Interviewer: The target is a putative pre-16S rRNA nuclease from Campylobacterales: MKTLALDIGLKRIGLALCINKTIAMPLDAVIRKNRNQAANEIRKYIKEYDINTLVVGIPIGGSGEDEMCKRIKHFVSLLEFDKEIFFVDESFSSKKAQEFKIANLKKKDGKLDSLAAYLILKDFYGLI

The starting nanobody, numbered sequentially, is: EVQLVESGGGLVQAGGSLRLSCVASGIISDSASMAWYRQPPGNERDWVATILSRLTAYADSVKGRFTVSRDNAKNTLYLQMNSLEPEDTATYYCWDQRNRIWGQGTLVTVSS

Predicted complex (target, then binder):
């Protein structure tokens, strides 16, 4: 059983894989040139890894939540994923998210986004 | 301790509608997903819908026909099922992701 986690950002999408609810690892992030290109790359990951579950981080709170949720909903629809989808409130793991942000403030290559997706998976499956 | 209790199931003719409720008896997190699953007779439990905040997701087989919603003041998760088909016949379960608990289920039978 394989789970793909997404941390959907404006310029990058962080990715992480969990195998059998026990082994989690970050994957190379997808750099967004446009939403269709990014969706196509993620659909390829879904097929390649035979993904059964999708876990999507959402930023609950603040004035931008409504716009971010609309953007996330639209992007997830482009994936055409027909198996179970879950959402996780990223603010629930605020201490770990803050540690992640502090440790990686200087990197813009997508590694921060994939580490965020990895932390989402560990929280989702109770591996933290 | 949290418990989930589903209700609203019953016998309905194809094309009909039902509204399922799932009432939580305790504090449930509004920062983690809740979901509906269904188990057709003799089959595995299938995912139906997920909700967290204003985000929802649906299995392709129920898109456009089913709507999941949540009333936090009443600790209740709903599933509005419209345009029911015989293949929707199943026991419907609600699920709370944070506590990883299931309800007891409510049976929906759709006759042709």
């Amino acid at each position: 059983m394989k789970t793909l986690a997404l941390d959907i950002g404006l310029k990058r999408i962080g990715l992480a894989l969990c195998i059998n609810k026990t082994i989690a690892m970050p994957l190379d992030a997808v750099i967004r040139k446009n939403r269709n290109q990014a969706a196509n790359e993620i659909r390829k990951y879904i097929k390649e890894y035979d993904i059964n579950t999708l876990v999507v981080g959402i930023p609950i709170g603040g004035s931008g939540e409504d716009e971010m949720c609309k953007r996330i909903k639209h992007f997830v629809s482009l994936l055409e994923f027909d198996k179970e989808i879950f959402f996780v409130d990223e603010s629930f793991s605020s201490k770990k998210a803050q540690e992640f942000k502090i440790a990686n403030l200087k990197k813009k290559d997508g590694k921060l986004d994939s580490l965020a997706a990895y932390l989402i998976l560990k929280d989702f499956y109770g591996l933290i | 301790e949290v418990q989930l209790v589903e209700s609203g199931g019953g016998l309905v003719q194809a094309g009909g509608s039902l509204r399922l409720s799932c009432v939580a008896s305790g504090i449930i997190s509004d920062s983690a997903s809740m979901a509906w699953y269904r188990q057709p007779p003799g089959n595995e439990r299938d995912w139906v819908a997920t909700i967290l905040s204003r985000l929802t997701a649906y299995a392709d087989s129920v898109k456009g026909r089913f709507t999941v919603s949540r009333d936090n003041a009443k600790n209740t998760l709903y599933l509005q099922m419209n345009s029911l088909e015989p293949e929707d016949t199943a026991t419907y379960y609600c699920w709370d992701q944070r506590n990883r608990i299931w309800g007891q289920g409510t049976l929906v039978t759709v006759s042709s």

Designer: Every structure and binding effect here, however plausible, is computed rather than measured.

Interviewer: In the binder's CDR2, S53 hydrogen-bonds to target E65, and L55 rests against target I58, C69, K73 and F87. Would S53G/L55N make binding worse or better?

Designer: Much worse, by prediction. No reliable complex emerges. Glycine removes a hydroxyl and asparagine puts a polar amide into largely hydrophobic surroundings, so either could be responsible.

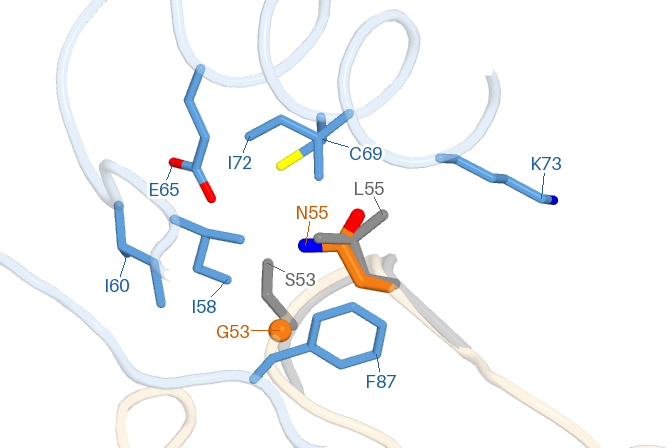
S53G/L55N overlaid on the earlier pose near target I58, E65 and F87, with old side chains gray, new ones orange and target residues blue. Only one of the repeated predictions is pictured each time, with dashes for its possible hydrogen bonds; only those that persist from model to model count as bonds in the text.

Interviewer: Binder S31, in CDR1, touches target D89. Is the design improved by S31H?

Designer: It appears so in the prediction. Histidine hydrogen-bonds to D89 and also reaches target I60, probably because its ring offers both polar nitrogens and more packing surface. This variant becomes the template, the design that further mutations build on.

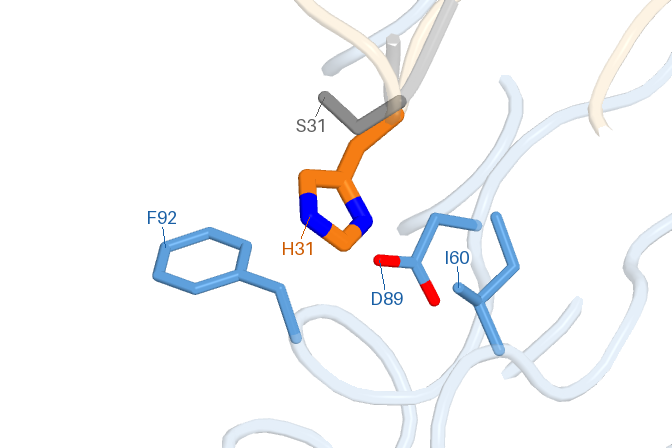
S31H with target I60, D89 and F92.

Interviewer: Binder H31 now meets target I60 and D89, while L52 in CDR2 nestles among target I58, I60, F87 and V88. If we make H31L/L52Y, do we lose affinity?

Designer: Yes, predicted affinity falls sharply, with no dependable binding mode. Leucine cannot hydrogen-bond to D89, and tyrosine may crowd the hydrophobic patch, but the two effects cannot be separated.

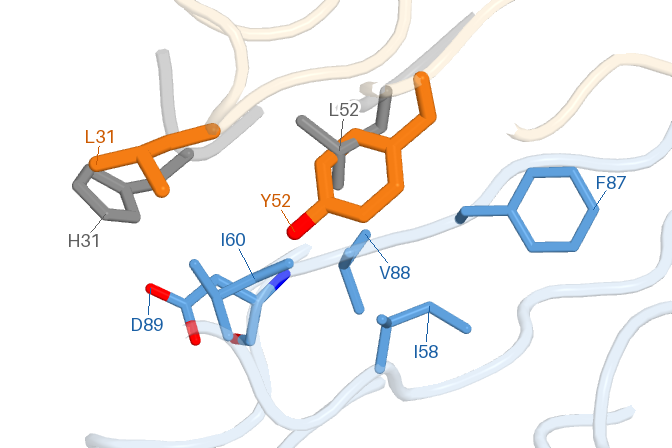
H31L/L52Y with target I58, I60, F87 and D89.

Interviewer: Binder L55 lies between target I58 and F87, on strands, and C69 and K73, on a helix. True or false: L55G would outperform the template.

Designer: False, it is predicted to underperform badly, and its placement becomes uncertain. Glycine presumably leaves that space empty, which suggests that a substantial nonpolar side chain belongs here.

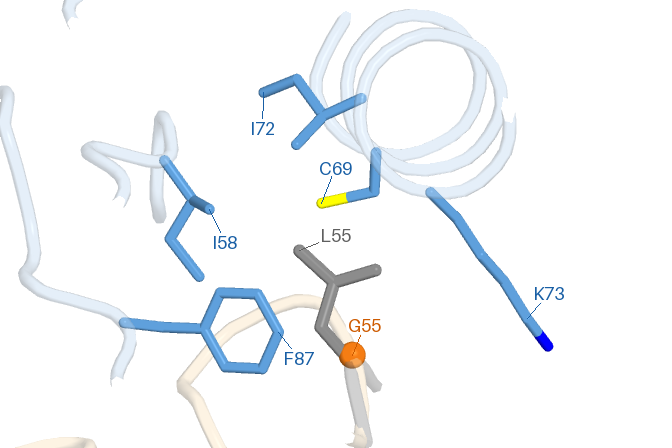
L55G overlaid on the template's pose, near target I58, C69, K73 and F87.

Interviewer: Binder L52 covers the patch around target I58 and F87, and R54 touches target C69 and forms a salt bridge with D66. Would L52V/R54D weaken or strengthen binding?

Designer: The prediction is far weaker binding, without a trustworthy pose. Valine has less reach, and aspartate brings negative charge toward the target's acidic E65 and D66. Either or both could hurt.

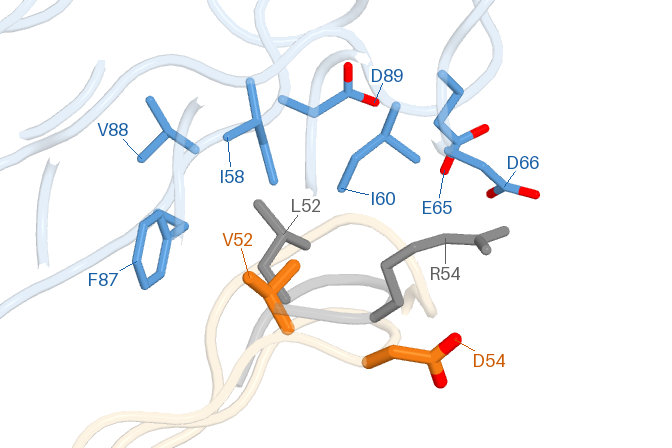
L52V/R54D with target I58, E65, D66 and F87.

Interviewer: Binder S33, in CDR1, touches target F86 and hydrogen-bonds to the backbone of F87. Does S33G improve things?

Designer: It appears not; computed binding worsens greatly, and no convincing interface remains. The lost hydroxyl could explain that, as could glycine's extra flexibility.

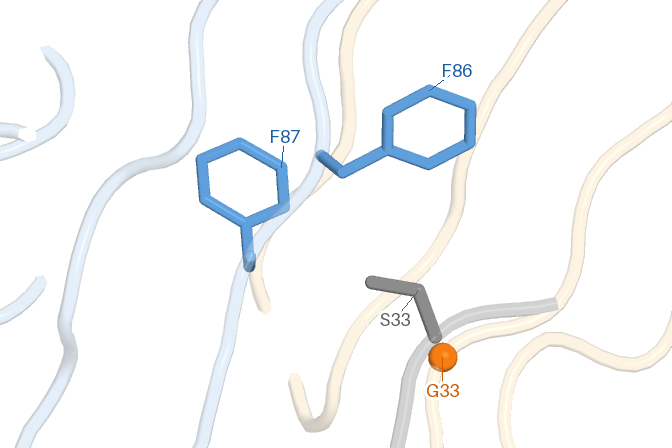
S33G overlaid on the template's pose, near target F86 and F87.

Interviewer: With S33A, at that same contact with target F86 and F87, do we lose affinity?

Designer: Yes, the expected loss is large, again with no settled pose. Alanine is essentially serine without its hydroxyl, so the hydrogen bond looks more important than flexibility.

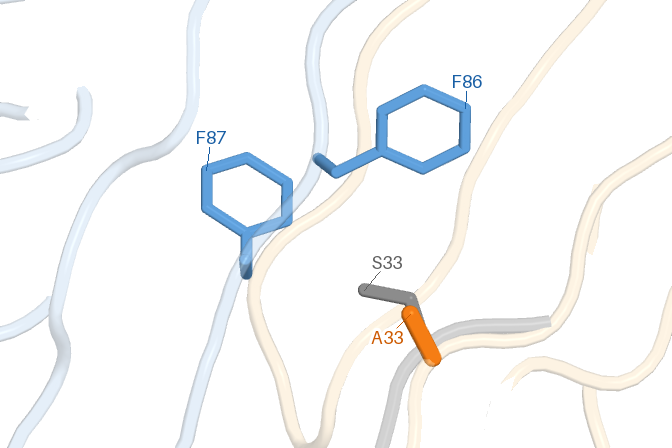
S33A overlaid on the template's pose, near target F86 and F87.

Interviewer: Binder S53 hydrogen-bonds to target E65. R100, in CDR3, bonds to the backbone of target F124 and Y125 and leans on Y125. True or false: S53R/R100I would beat the template.

Designer: False, it is predicted to fall far behind, with no credible docking. Arginine may be too bulky at 53, while isoleucine's side chain cannot donate hydrogen bonds at 100. This pair alone cannot assign the blame.

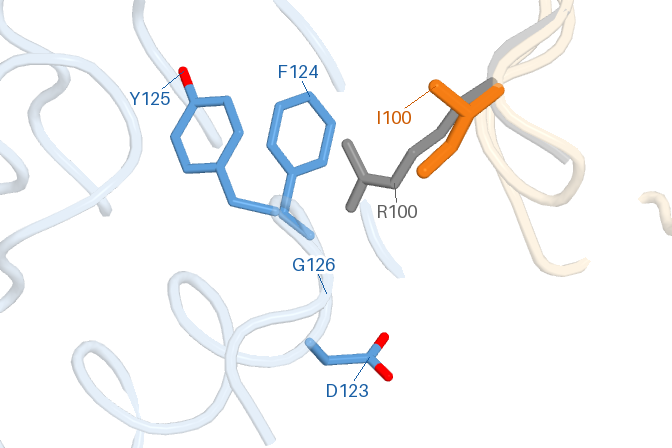
R100I overlaid on the template's pose, near target D123, F124 and Y125.

Interviewer: Would R100I alone, replacing that link to target F124 and Y125, be worse or better?

Designer: Much worse in the model, which again cannot place the binder confidently. This mutation is enough to do the damage, leaving the effect of S53R unknown. Arginine probably suits the exposed backbone carbonyls at the end of that target helix.

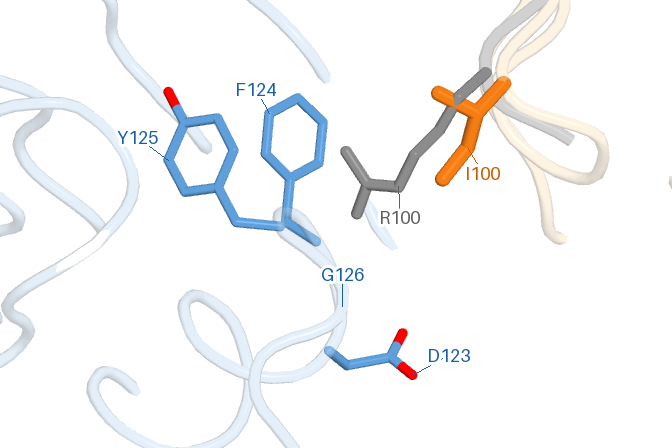
R100I alone overlaid on the template's pose, near target F124, Y125 and G126.

Interviewer: Binder R54 pairs with target D66 and brushes C69. Is the binder improved by R54N?

Designer: It appears not; predicted binding worsens. Asparagine only grazes D66, and although binder H31 gains a backbone hydrogen bond with target D89, that does not compensate. A short, neutral side chain seems a poor substitute for the salt bridge.

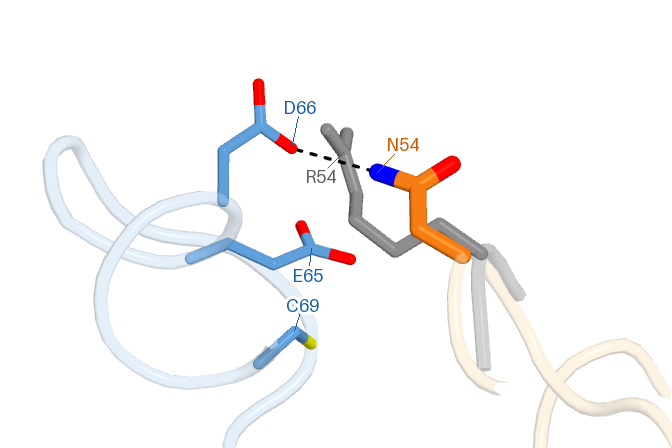
R54N with target E65, D66 and C69.

Interviewer: Binder L55 contacts target I58, C69, K73 and F87. If we make L55M, do we lose affinity?

Designer: No, we are predicted to gain it. Methionine keeps all those neighbors and adds target I72, so its longer, flexible nonpolar chain likely fits the space better. Binder H31 also picks up target F92, and L52 reaches target D89, while binder S53 loses its hydrogen bond to E65. This is the new template, carrying S31H/L55M.

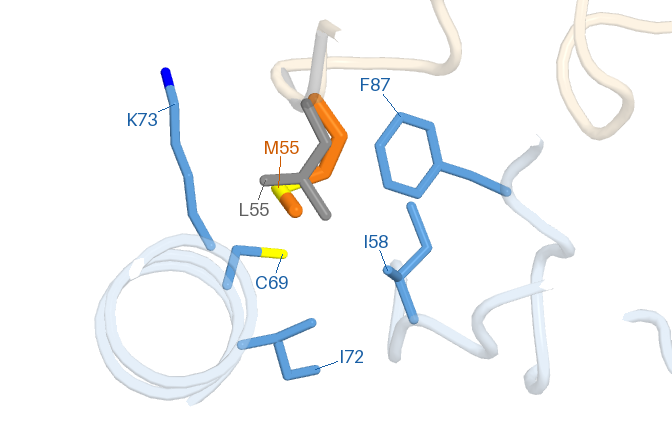
L55M with target I58, C69, I72, K73 and F87.

Interviewer: In this template, binder R54 forms salt bridges with both target E65 and D66 and still touches C69. True or false: R54Y would bind better.

Designer: False, it should bind far less well, and the prediction offers no firm pose. Tyrosine is large and can hydrogen-bond, but it lacks the positive charge these two carboxylates apparently favor.

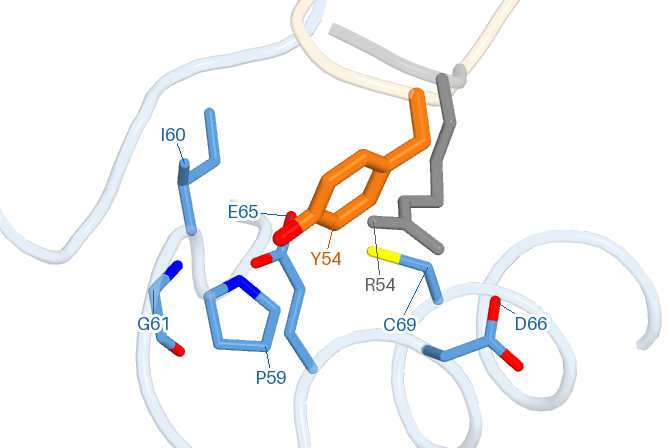
R54Y overlaid on the template's pose, near target E65, D66 and C69.

Interviewer: Binder T50, in CDR2, hydrogen-bonds to the backbone of target I85 and lies along I85, F86 and F87. Would T50L hurt or help?

Designer: It is predicted to hurt greatly, leaving the complex ill-defined. Leucine removes the hydroxyl and adds bulk right against the target strand, and either could spoil the fit.

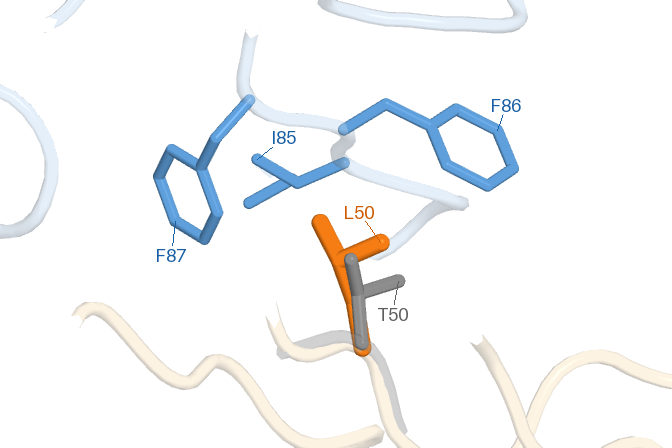
T50L overlaid on the template's pose, near target I85, F86 and F87.

Interviewer: Binder L52 sits against target I58, I60, F87, V88 and D89. Is L52R an improvement?

Designer: It appears not; modelled binding deteriorates severely, with no clear docking position. Although D89 is acidic, the other neighbors are hydrophobic, and burying a long, charged side chain among them is probably costly.

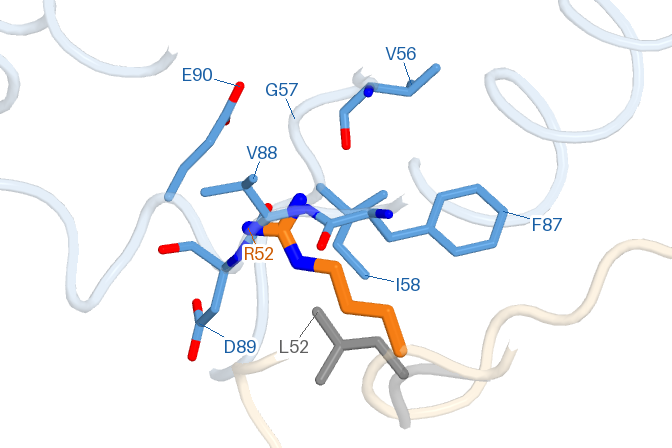
L52R overlaid on the template's pose, near target I58, F87, V88 and D89.

Interviewer: Binder Q97, in CDR3, touches target F124 and hydrogen-bonds to its backbone. Does Q97F cost us affinity?

Designer: Yes, a great deal by prediction, and the pose becomes unreliable. Two aromatic rings might pack together, but phenylalanine gives up the amide that likely makes the hydrogen bond, and it may not fit.

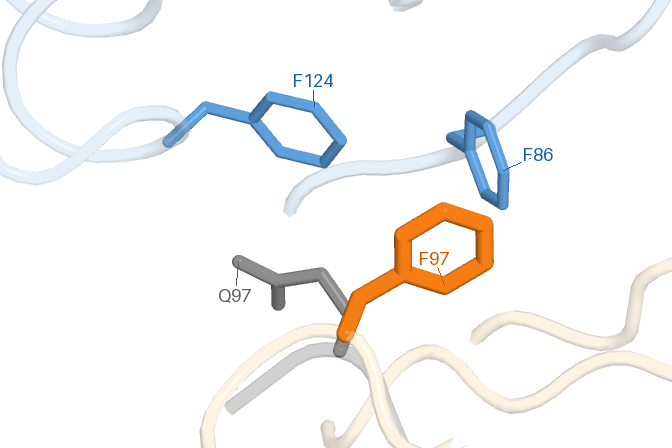
Q97F overlaid on the template's pose, near target F86 and F124.

Interviewer: Binder R54 bridges target E65 and D66 beside C69. True or false: R54L would outperform the template.

Designer: False, it is expected to trail by a wide margin, with no assured binding mode. Leucine offers only nonpolar contact. Together with asparagine and tyrosine, it suggests that this position needs positive charge with enough reach.

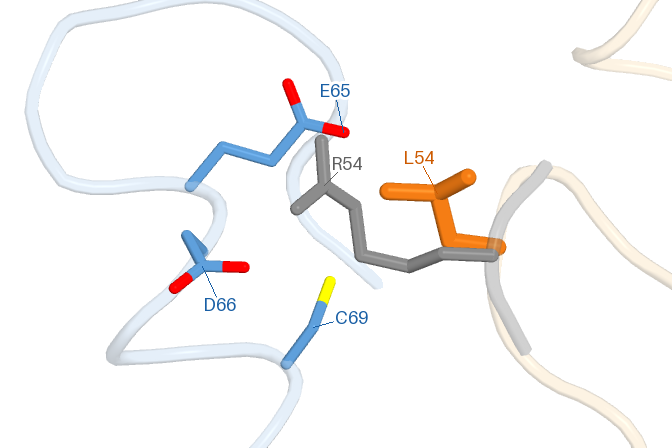
R54L overlaid on the template's pose, near target E65, D66 and C69.

Interviewer: Binder S33 now just hydrogen-bonds to the backbone of target F87. T50 bonds to that of target I85 and packs along I85 through F87. Would S33T/T50S be worse or better?

Designer: Better, the prediction says, so both mutations are kept. Both hydrogen bonds survive, T33 adds packing against F86, and S50 packs against F86 only. Elsewhere, binder H31 gains contact with target I60, W47 with F86, and R100 with the backbone of D123. Binder S53 loses target I60, M55 loses I72, and A57 loses F87. Shifting a methyl group while keeping both hydroxyls may seat the binder better on the strand, but neither mutation can be credited alone.

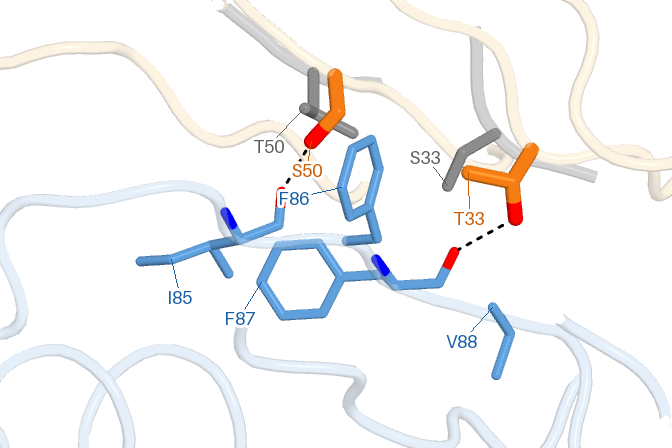
S33T/T50S with target I85, F86, F87 and V88.

Interviewer: Which design is best overall?

Designer: The one carrying S31H/S33T/T50S/L55M. It is predicted to bind far better than the start, with a confidently modelled interface: EVQLVESGGGLVQAGGSLRLSCVASGIISDHATMAWYRQPPGNERDWVASILSRMTAYADSVKGRFTVSRDNAKNTLYLQMNSLEPEDTATYYCWDQRNRIWGQGTLVTVSS

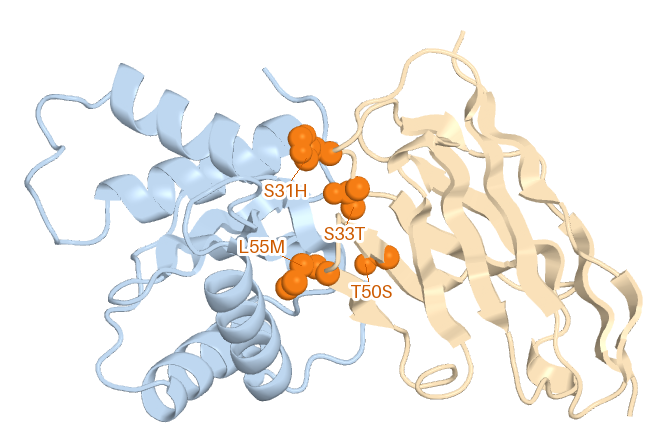
The final complex, with the target pale blue, the binder pale orange and side chains that differ from the start as orange spheres.

Interviewer: What does this target want from a binder?

Designer: The predictions favor small hydroxyl side chains at binder positions 33 and 50, hydrogen-bonding to the backbone of target F87 and I85. Beside them, they favor nonpolar packing around target I58 and F87, with leucine at 52 and methionine at 55. Histidine at 31 suits target I60 and D89, although its hydrogen bond is absent from the final model.

Around that core, they favor arginine at 54 facing target E65 and D66, and glutamine at 97 and arginine at 100 bonding to the backbone around target F124. Binder W47 and W95 also pack on target F86, and R98 pairs with target D123, but no variant tests those positions.

The predictions argue against removing the hydroxyls at 33 or 50, emptying position 55, putting arginine at 52, neutralizing 54, or trading the polar side chains at 97 and 100 for hydrophobic ones.